Researcher: The target is a DNA-binding protein from Marinifilaceae, and the binder is an antibody Fv. Which surface of the target does the antibody cover? These are the sequences, numbered sequentially along each chain:

Target: MSLELQEEFVQVRRVDLSALISEFRELKEKIEANTLDYQLDQLCGTSRMVSSPVVCKILGWSRSTFNRRLVDEFNPIPMTKDGRDWVMSREVFTKYYNETYNPQN

Starting heavy and light chains: VH: QVQLVQSGAEVKKPGSSVKVSCKASGDIFNNNRFSWVRQAPGQGLEWMGGIFPIYDVTNYAPKFQDTVTITADKSTNTVYMEMRSLRSEDTAVYYCASRLYNPDDEDKYAPWGQGTLVTVSS VL: QSALTQPASVSGSPGQSITISCTGTSSDESLDSPVSWYQQHPGKAPKLMIFDDDKRASGVSNRFSGSKSGNTASLTISGLQVEDEADYYCSSVDISKFVRVFGGGTKLTVL

A model of the two together, with the target as the first chain:
């Protein structure tokens, strides 16, 4: 089955370009959310909890950066200590990710 | 400035419980972590624990973990601290505090409630 | 029994500069984490003055400055004024216990 929608070329005025840019930003946000879900599935398996090593890997953080974010006065990463490990739910991590890297929402 | 408004002073007997409220504006409540800090008469500040309401994440100092429960009510923008098994050394002013970052103006400050005196005596 | 050590009191005359120190008390309570400074006038709630070791909170006079070197943080108040008379607390986080700690407080007297 063909899944390709017809691609059209249209003339674009300045006002139409602004609308297109807004739609591109929305699509970019959706793509980024799907990428996060894929990474979490790969790194967490069936677990509903996200550990600090997984957070560091997804966000590209050193351990030093993670420790600083844990105690950040104004935007701390919302993890809790479960025994010797730092954890948060996938739902909490996704919300934190979106709030931190998509602040308009 | 944004205000945190706490419930009034309480007088309690040893062994009882107290629940202190801290009402915030919607903007503060939805975007910030809240802390509870106490101060015994003539003494310094002691952090008890905190809550981040939008994430539903709570953390306690080990000293208070068994006797304190911190909760939030999103419908009323109110944070609560309940302390059980009160003793006379729990007599203190109890403060709620938050953090506020306004990215539009890059303003950073930490609003504090007015404090709630809890007196525990026979 | 504060995890952070501050002098009990300091004093200065109007126009002078004074410095209040804050030192971690053991290897377990070092100042690896960012330090904040709070001002408290009698009967009032504390006010955040300095965060992240050396950054002023909004609306705080540039007479207040913070620094940290090794295991000691410092609050410096220049051009001392009578209204600066208050209690001052440093604060940091013990990451191993995930506990915010405060210094014992320093009473500043302006003579």
């Amino acid at each position: 089955m063909s899944l390709e929608l017809q691609e059209e070329f249209v003339q674009v005025r300045r006002v139409d370009l602004s609308a297109l840019i807004s739609e591109f930003r929305e699509l970019k946000e959706k793509i980024e959310a799907n990428t996060l879900d894929y990474q979490l599935d790969q790194l967490c398996g069936t677990s509903r909890m996200v550990s600090s090593p997984v957070v560091c890997k997804i966000l590209g953080w050193s351990r030093s950066t993670f420790n600083r974010r844990l105690v950040d006065e104004f935007n701390p990463i919302p993890m809790t200590k479960d025994g010797r490990d730092w954890v948060m739910s996938r739902e909490v991590f996704t919300k934190y990710y979106n709030e931190t890297y998509n602040p308009q929402n | 400035q944004v205000q945190l408004v706490q419930s009034g002073a309480e007088v309690k007997k040893p062994g009882s419980s107290v629940k202190v409220s801290c009402k915030a504006s919607g903007d503060i409540f939805n975007n910030n972590r809240f802390s509870w800090v106490r101060q015994a008469p003539g003494q310094g500040l002691e952090w008890m624990g905190g809550i981040f309401p939008i994430y539903d994440v709570t953390n306690y100092a080990p000293k208070f973990q068994d006797t304190v429960t911190i909760t939030a009510d999103k419908s009323t923008n109110t944070v609560y601290m309940e302390m059980r098994s009160l003793r006379s050394e729990d007599t203190a002013v109890y403060y709620c505090a938050s953090r506020l970052y306004n990215p539009d103006d890059e303003d950073k400050y930490a609003p504090w409630g007015q404090g709630t005196l809890v007196t525990v005596s026979s | 029994q504060s995890a952070l050590t501050q002098p009990a009191s300091v004093s200065g005359s109007p126009g002078q500069s004074i410095t209040i120190s804050c030192t971690g008390t053991s290897s377990d309570e070092s100042l690896d984490s960012p330090v904040s400074w709070y001002q408290q006038h009698p009967g009032k709630a504390p006010k955040l003055m300095i965060f992240d070791d050396d950054k002023r909170a909004s609306g705080v006079s540039n007479r207040f400055s913070g620094s940290k070197s090794g295991n000691t943080a410092s609050l410096t108040i220049s051009g001392l004024q009578v209204e600066d008379e208050a209690d001052y607390y440093c604060s940091s986080v013990d990451i191993s216990k995930f506990v915010r700690v405060f210094g014992g407080g320093t009473k500043l007297t302006v003579l």

Modeller: It covers a mostly nonpolar patch with charges around it. The target's Asn67, Leu70 and Val71 lie on a helix, leading into a loop with Glu73, Phe74, Pro76 and Pro78. Lys81 and Trp86 come from strands, and Val92, Lys95 and Tyr96 from another helix. The heavy chain reaches Pro76, Pro78 and the Lys95 helix through H:Arg33, H:Phe52, H:Ile54 and H:Tyr55. H:Arg99 and L:Arg100 form salt bridges with Glu73, while the light chain covers Leu70, Val71 and Trp86. Everything here, structures and outcomes alike, is a model's prediction; none of it has been measured.

Researcher: Take L:Ala57Leu, in CDR-L2. What does the alanine do?

Modeller: It has no steady contact with the target. The change is predicted to be beneficial, so this mutant becomes the baseline. Leu57 now packs against the target's Phe74, and H:Arg33 gains a hydrogen bond to the backbone of Glu73. A likely reason is that the larger nonpolar side chain covers more of an aromatic one.

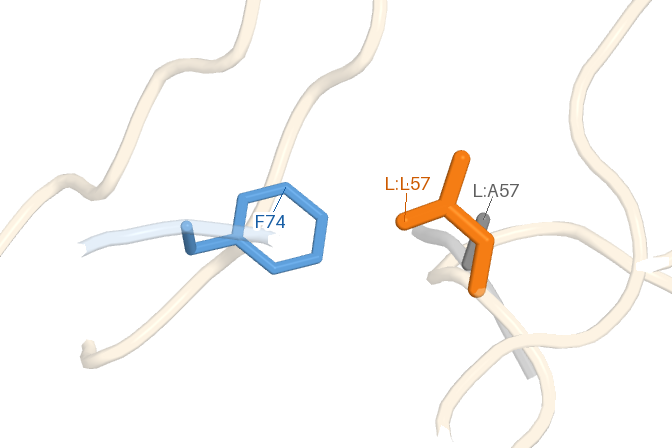
L:Ala57Leu beside the target's Phe74, with the old side chain in gray, the new one in orange and the target in blue. Only one of the repeated predictions is pictured each time, with dashes for its possible hydrogen bonds; the text goes by what most predictions agree on, which may be fewer bonds.

Researcher: What about L:Phe98Leu in CDR-L3, where an aromatic ring gives way to a smaller side chain?

Modeller: Phe98 sits against the target's Leu70 and Trp86. Computed binding goes up, and the change is carried forward. Leu98 keeps both contacts, while L:Ile95 also reaches Leu70 and H:Pro103 meets the target's own Pro103. The smaller side chain perhaps suits this nonpolar spot better, letting its neighbours settle closer.

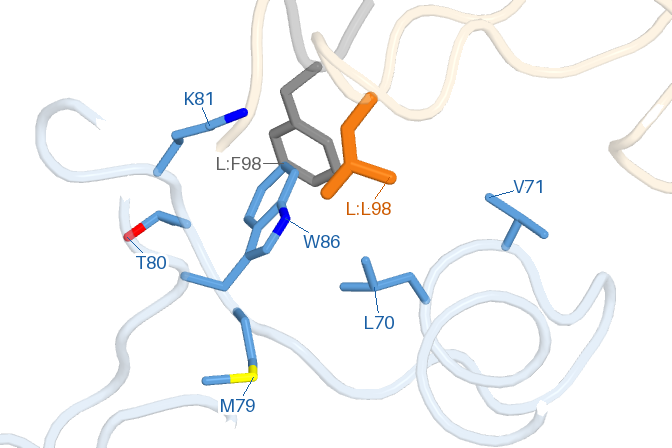
L:Phe98Leu near the target's Leu70 and Trp86.

Researcher: Now L:Pro34Ala, in CDR-L1?

Modeller: Pro34 rests on the target's Val71. Trimming it is predicted to diminish binding, so the baseline stays. Ala34 has no steady contact, and L:Phe51 and L:Ile95 lose their touches on Glu73 and Leu70. The simplest inference is that alanine is too small to cover Val71.

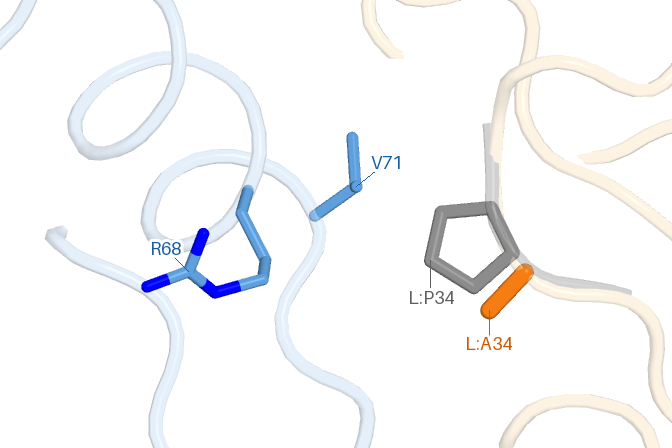
L:Pro34Ala near the target's Val71 and Arg68.

Researcher: Back at position 98, L:Leu98Ile keeps the size and the nonpolar character. Does it behave like leucine?

Modeller: Leu98 touches Leu70 and Trp86. The isoleucine mutant is predicted to be severely damaging, and it is dropped. Ile98 holds Trp86 but loses Leu70, and contacts by H:Ile54, H:Pro103 and L:Phe51 go too. Since size and polarity barely differ, the different branching probably matters here.

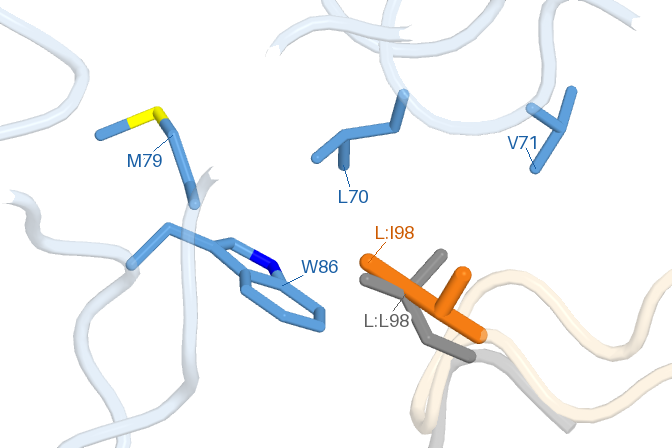
L:Leu98Ile near the target's Leu70 and Trp86.

Researcher: H:Lys108Ile, in CDR-H3, swaps a charge for a nonpolar side chain. What does the lysine touch?

Modeller: It packs along the target's Phe74. Computed binding goes down sharply, and the baseline is unchanged. Ile108 still packs on Phe74, so that contact doesn't account for the drop. Around it, though, L:Leu57 loses Phe74, L:Phe51 loses Glu73 and H:Pro103 loses the target's Pro103. Losing the positive charge may also count, but the contacts don't prove it.

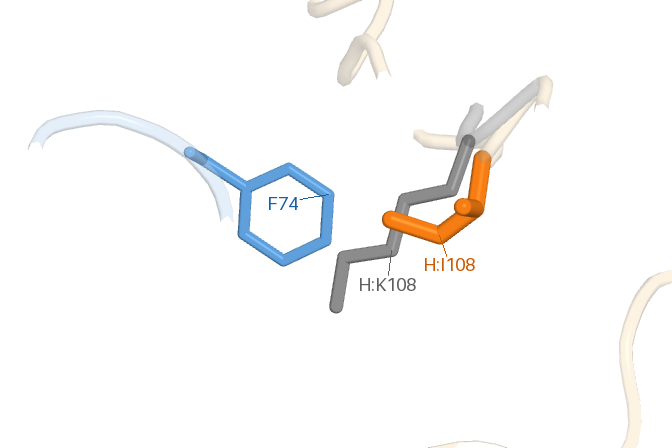
H:Lys108Ile near the target's Phe74, with the old binder laid onto the new pose.

Researcher: And H:Arg99Asn, also in CDR-H3?

Modeller: Arg99 packs on Glu73 and Phe74 and forms a salt bridge with Glu73. The change is predicted to be neutral, and it isn't adopted. Asn99 still packs on both residues and makes hydrogen bonds to Glu73, including its backbone. Those polar contacts plausibly make up for the lost charge pair.

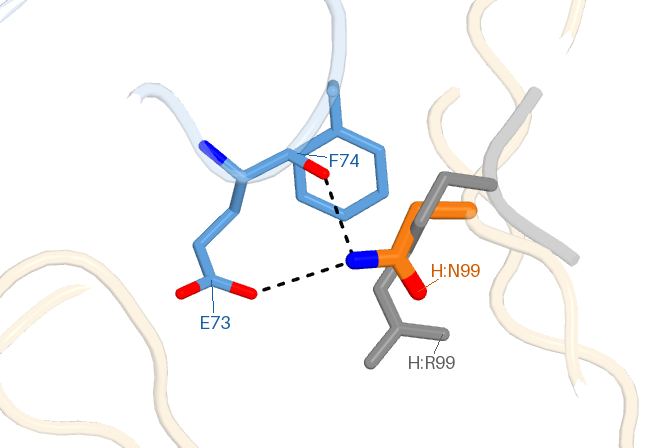
H:Arg99Asn beside the target's Glu73 and Phe74.

Researcher: Next door is H:Leu100Asp, a nonpolar side chain replaced by an acidic one. Is the leucine buried against the target?

Modeller: No, it only grazes Phe74. The mutant is predicted to be advantageous and becomes the baseline. Asp100 grazes Phe74 just as lightly, but H:Tyr101 now packs on Phe74 and Asn75, and L:Asp52 forms a salt bridge with Arg68. Any benefit seems to come through these neighbours, though the contacts don't show how.

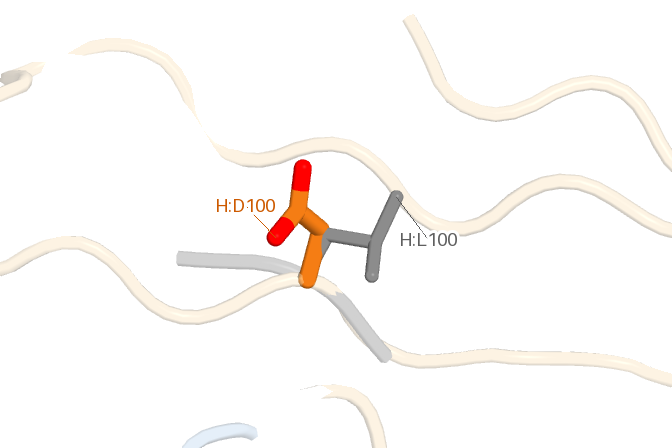
H:Leu100Asp, with no target residue close enough to be drawn.

Researcher: With Asp100 in place, does H:Arg99Asn give the same answer as before?

Modeller: The arginine has the same contacts as earlier: packing on Glu73 and Phe74, plus the Glu73 salt bridge. This time the change is predicted to be deleterious, and arginine stays. Asn99 makes the same hydrogen bonds and packing as before, and L:Ser36 even gains a hydrogen bond to Glu73. The contacts don't explain the different verdict; it shows only that the effect depends on the rest of the design.

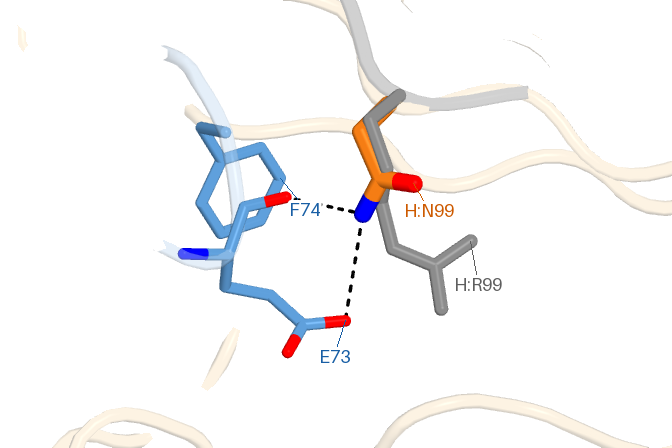
H:Arg99Asn beside the target's Glu73 and Phe74, in the baseline carrying H:Asp100.

Researcher: H:Tyr109Arg puts a positive charge near the end of CDR-H3. What is lost with the tyrosine?

Modeller: Very little, as Tyr109 has only a slight touch on Phe74. The arginine is predicted to be tolerated, with no real gain, so the baseline stays. Arg109 touches Phe74 equally lightly. New contacts appear elsewhere: H:Asn30 with Glu99, H:Asn31 with Asn75, and H:Asp104 with the target's Pro103. They bring no predicted improvement overall.

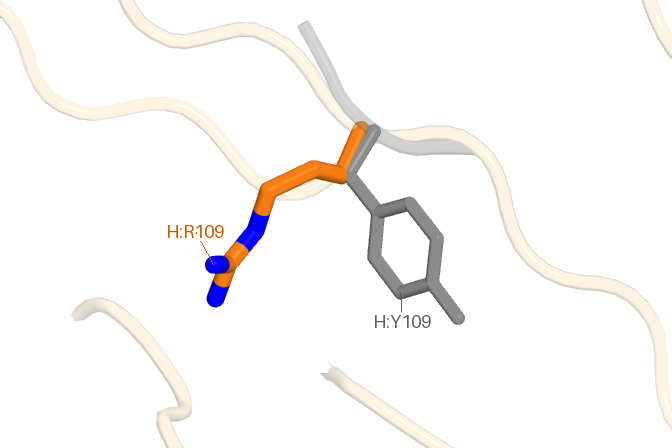
H:Tyr109Arg, with no target residue close enough to be drawn.

Researcher: How about H:Arg33Ala, in CDR-H1?

Modeller: Arg33 packs on the target's Pro76 and hydrogen-bonds to the backbone of Glu73. Removing its side chain is predicted to diminish binding greatly, and the change is rejected. Ala33 has no steady contact. H:Phe52, H:Val57 and L:Ser36 pick up new ones, but these evidently don't compensate. Alanine is probably just too short and nonpolar to do either of arginine's jobs.

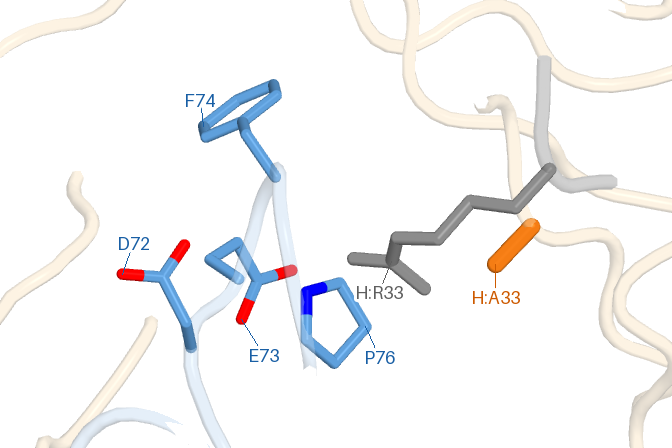
H:Arg33Ala near the target's Glu73 and Pro76.

Researcher: At position 99 again, H:Arg99Trp offers a large aromatic side chain in place of the Glu73 salt bridge and the packing on Phe74. Does that work?

Modeller: It is predicted to be strongly deleterious, so Arg99 remains. Trp99 still packs on Glu73 and Phe74, but it can't form the salt bridge. H:Arg33 forms one with Glu73 instead, while L:Phe51 loses Glu73 and L:Leu57 loses Phe74. Tryptophan's bulk may be crowding out these light-chain contacts.

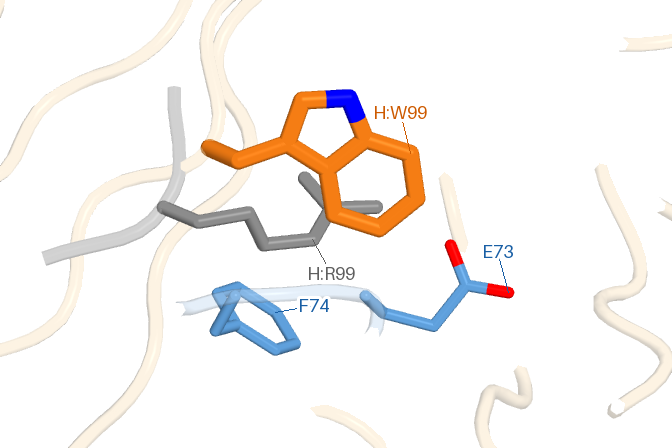
H:Arg99Trp beside the target's Glu73 and Phe74.

Researcher: H:Asn31Lys, in CDR-H1, adds a positive charge. What is near the asparagine?

Modeller: Asn31 lightly touches the target's Asn75 and Glu99. Computed binding stays about level, and the change isn't carried forward. Lys31 does form a salt bridge with Glu99, as opposite charges should. A charge pair at this edge may simply add little.

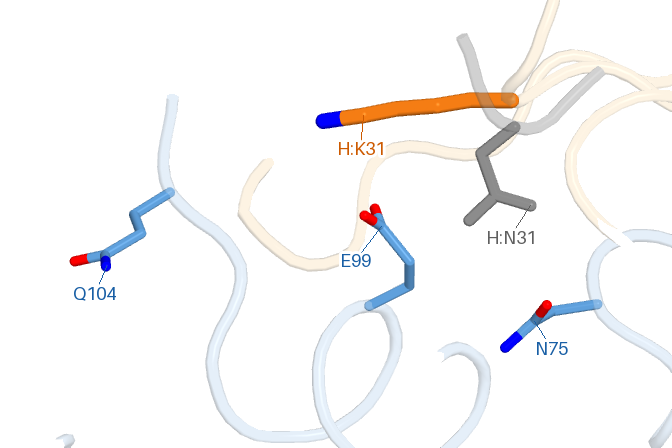
H:Asn31Lys near the target's Asn75 and Glu99.

Researcher: Since arginine is tolerated at 109, what about an aromatic there, H:Tyr109Trp?

Modeller: The tyrosine it replaces merely brushes Phe74. The tryptophan mutant is predicted to be damaging, and the baseline holds. Trp109 touches Phe74 no more firmly, while H:Tyr101 loses its packing on Asn75. The extra bulk may disturb the loop, but that is only an inference.

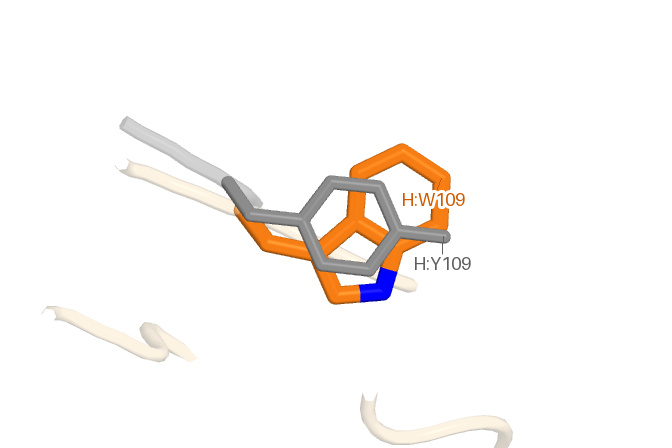
H:Tyr109Trp, with no target residue close enough to be drawn.

Researcher: L:Phe51Tyr adds just a hydroxyl, at a framework position. Does the target notice?

Modeller: Phe51 packs on Glu73 and Phe74. Adding the hydroxyl is predicted to be deleterious, so phenylalanine stays. Tyr51 keeps both contacts, but the neighbouring L:Asp52 loses its salt bridge with Arg68. That loss may contribute; the contacts at 51 itself explain nothing.

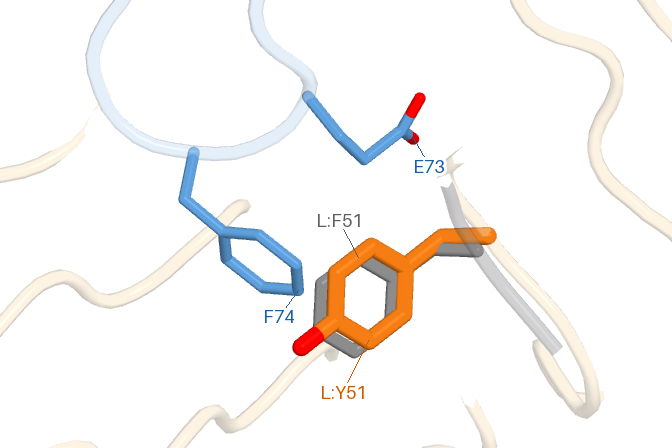
L:Phe51Tyr beside the target's Glu73 and Phe74.

Researcher: And L:Ile95Tyr, in CDR-L3?

Modeller: Ile95 packs on the target's Asn67, Leu70 and Val71. Computed binding goes down with tyrosine, and the change is dropped. Tyr95 retains Asn67 and Val71 but not Leu70, and the L:Asp52 salt bridge with Arg68 disappears as well. The larger, more polar side chain probably fits less well among nonpolar ones.

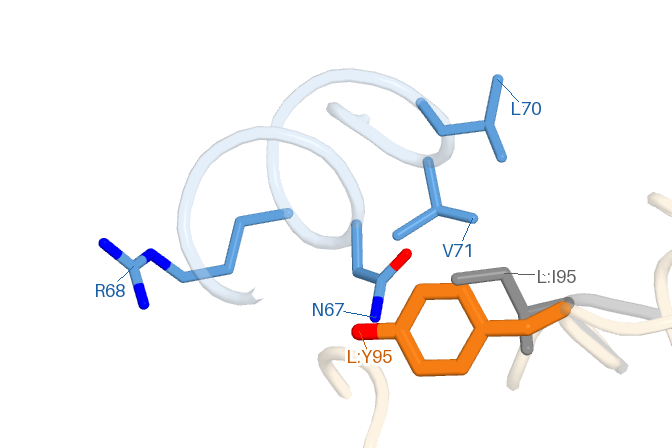
L:Ile95Tyr near the target's Asn67, Leu70 and Val71.

Researcher: H:Pro103Tyr, in CDR-H3, swaps a compact side chain for a large aromatic. What does the proline meet?

Modeller: It packs on the target's Pro103. The tyrosine is predicted to be damaging, and the baseline keeps its proline. Tyr103 finds no steady contact, and the salt bridge from L:Asp52 to Arg68 is lost. H:Val57 gains Val92 and L:Ser36 gains Glu73, without making up the difference. Here, more surface doesn't mean more contact.

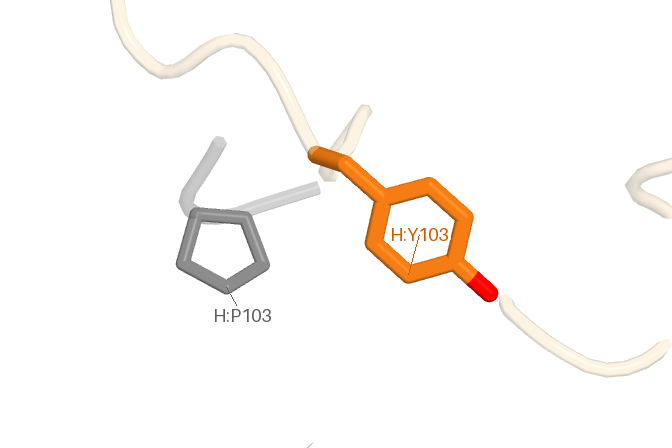
H:Pro103Tyr, with the old binder laid onto the new pose and no target residue close enough to be drawn.

Researcher: What of L:Ser96Trp, in CDR-L3, where the small serine sits by Lys81?

Modeller: Position 96 hydrogen-bonds to Lys81 through its own backbone. The mutant is predicted to diminish binding, and serine stays. Trp96 preserves that bond, and the heavy chain gains contacts with Phe74, Pro78 and Val92. Against that, L:Leu98 loses Leu70, H:Tyr101 loses Asn75 and L:Asp52 loses Arg68. The bulky side chain probably disturbs its surroundings.

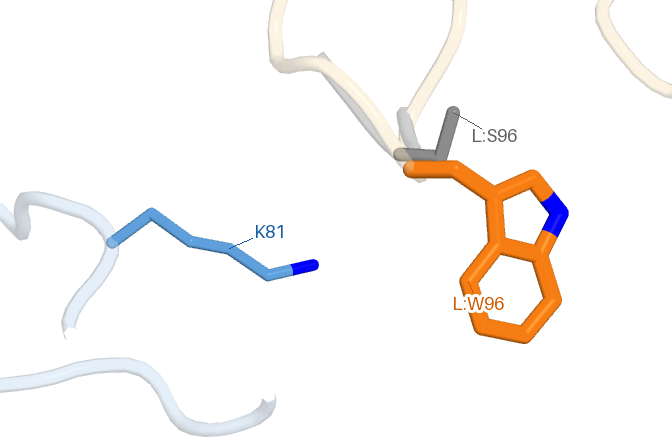
L:Ser96Trp near the target's Lys81.

Researcher: Which design stands as the best, then?

Modeller: The one carrying L:Ala57Leu + L:Phe98Leu + H:Leu100Asp. Its computed binding is far better than the starting design's, though its interface is modelled with only moderate confidence.

Best design, heavy and light chains: VH: QVQLVQSGAEVKKPGSSVKVSCKASGDIFNNNRFSWVRQAPGQGLEWMGGIFPIYDVTNYAPKFQDTVTITADKSTNTVYMEMRSLRSEDTAVYYCASRDYNPDDEDKYAPWGQGTLVTVSS VL: QSALTQPASVSGSPGQSITISCTGTSSDESLDSPVSWYQQHPGKAPKLMIFDDDKRLSGVSNRFSGSKSGNTASLTISGLQVEDEADYYCSSVDISKLVRVFGGGTKLTVL

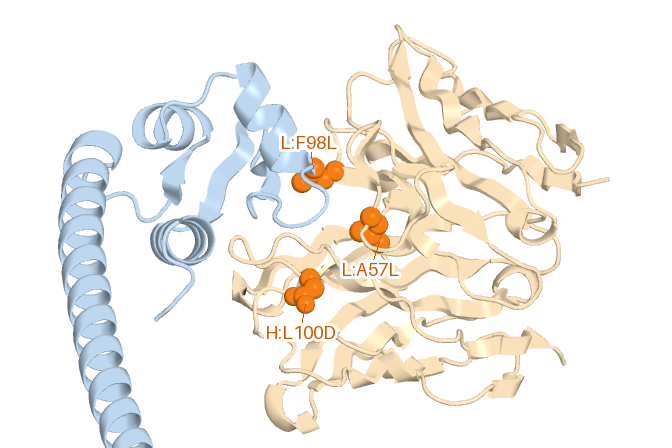
The whole complex, with the target in pale blue, the binder in pale orange and the three changed side chains as orange spheres.

Researcher: So what does this target want from a binder?

Modeller: The predictions favor snug nonpolar side chains from the light chain: leucine at L:57 against Phe74, proline at L:34 against Val71, isoleucine at L:95, and leucine at L:98 between Leu70 and Trp86. Position 98 is exacting, as both phenylalanine and isoleucine score lower there in the predictions.

Around Glu73, they favor positive charge. H:Arg33 matters greatly. H:Arg99 is preferred in the final setting, although asparagine is neutral before Asp100 arrives, and tryptophan is poor. H:Lys108 also looks important, for reasons the contacts leave open.

Aspartate at H:100 helps without firm contact of its own. H:31 and H:109 have more freedom, yet tryptophan at 109 is unfavorable.

What to avoid is bulk for its own sake: the added aromatics at H:99, H:103, H:109, L:95 and L:96 are all predicted to hurt. Keeping a residue's own contacts isn't enough if its neighbours lose theirs. The L:Asp52 salt bridge with Arg68 vanishes in several weaker mutants, but no change tests it directly, so its value remains a guess.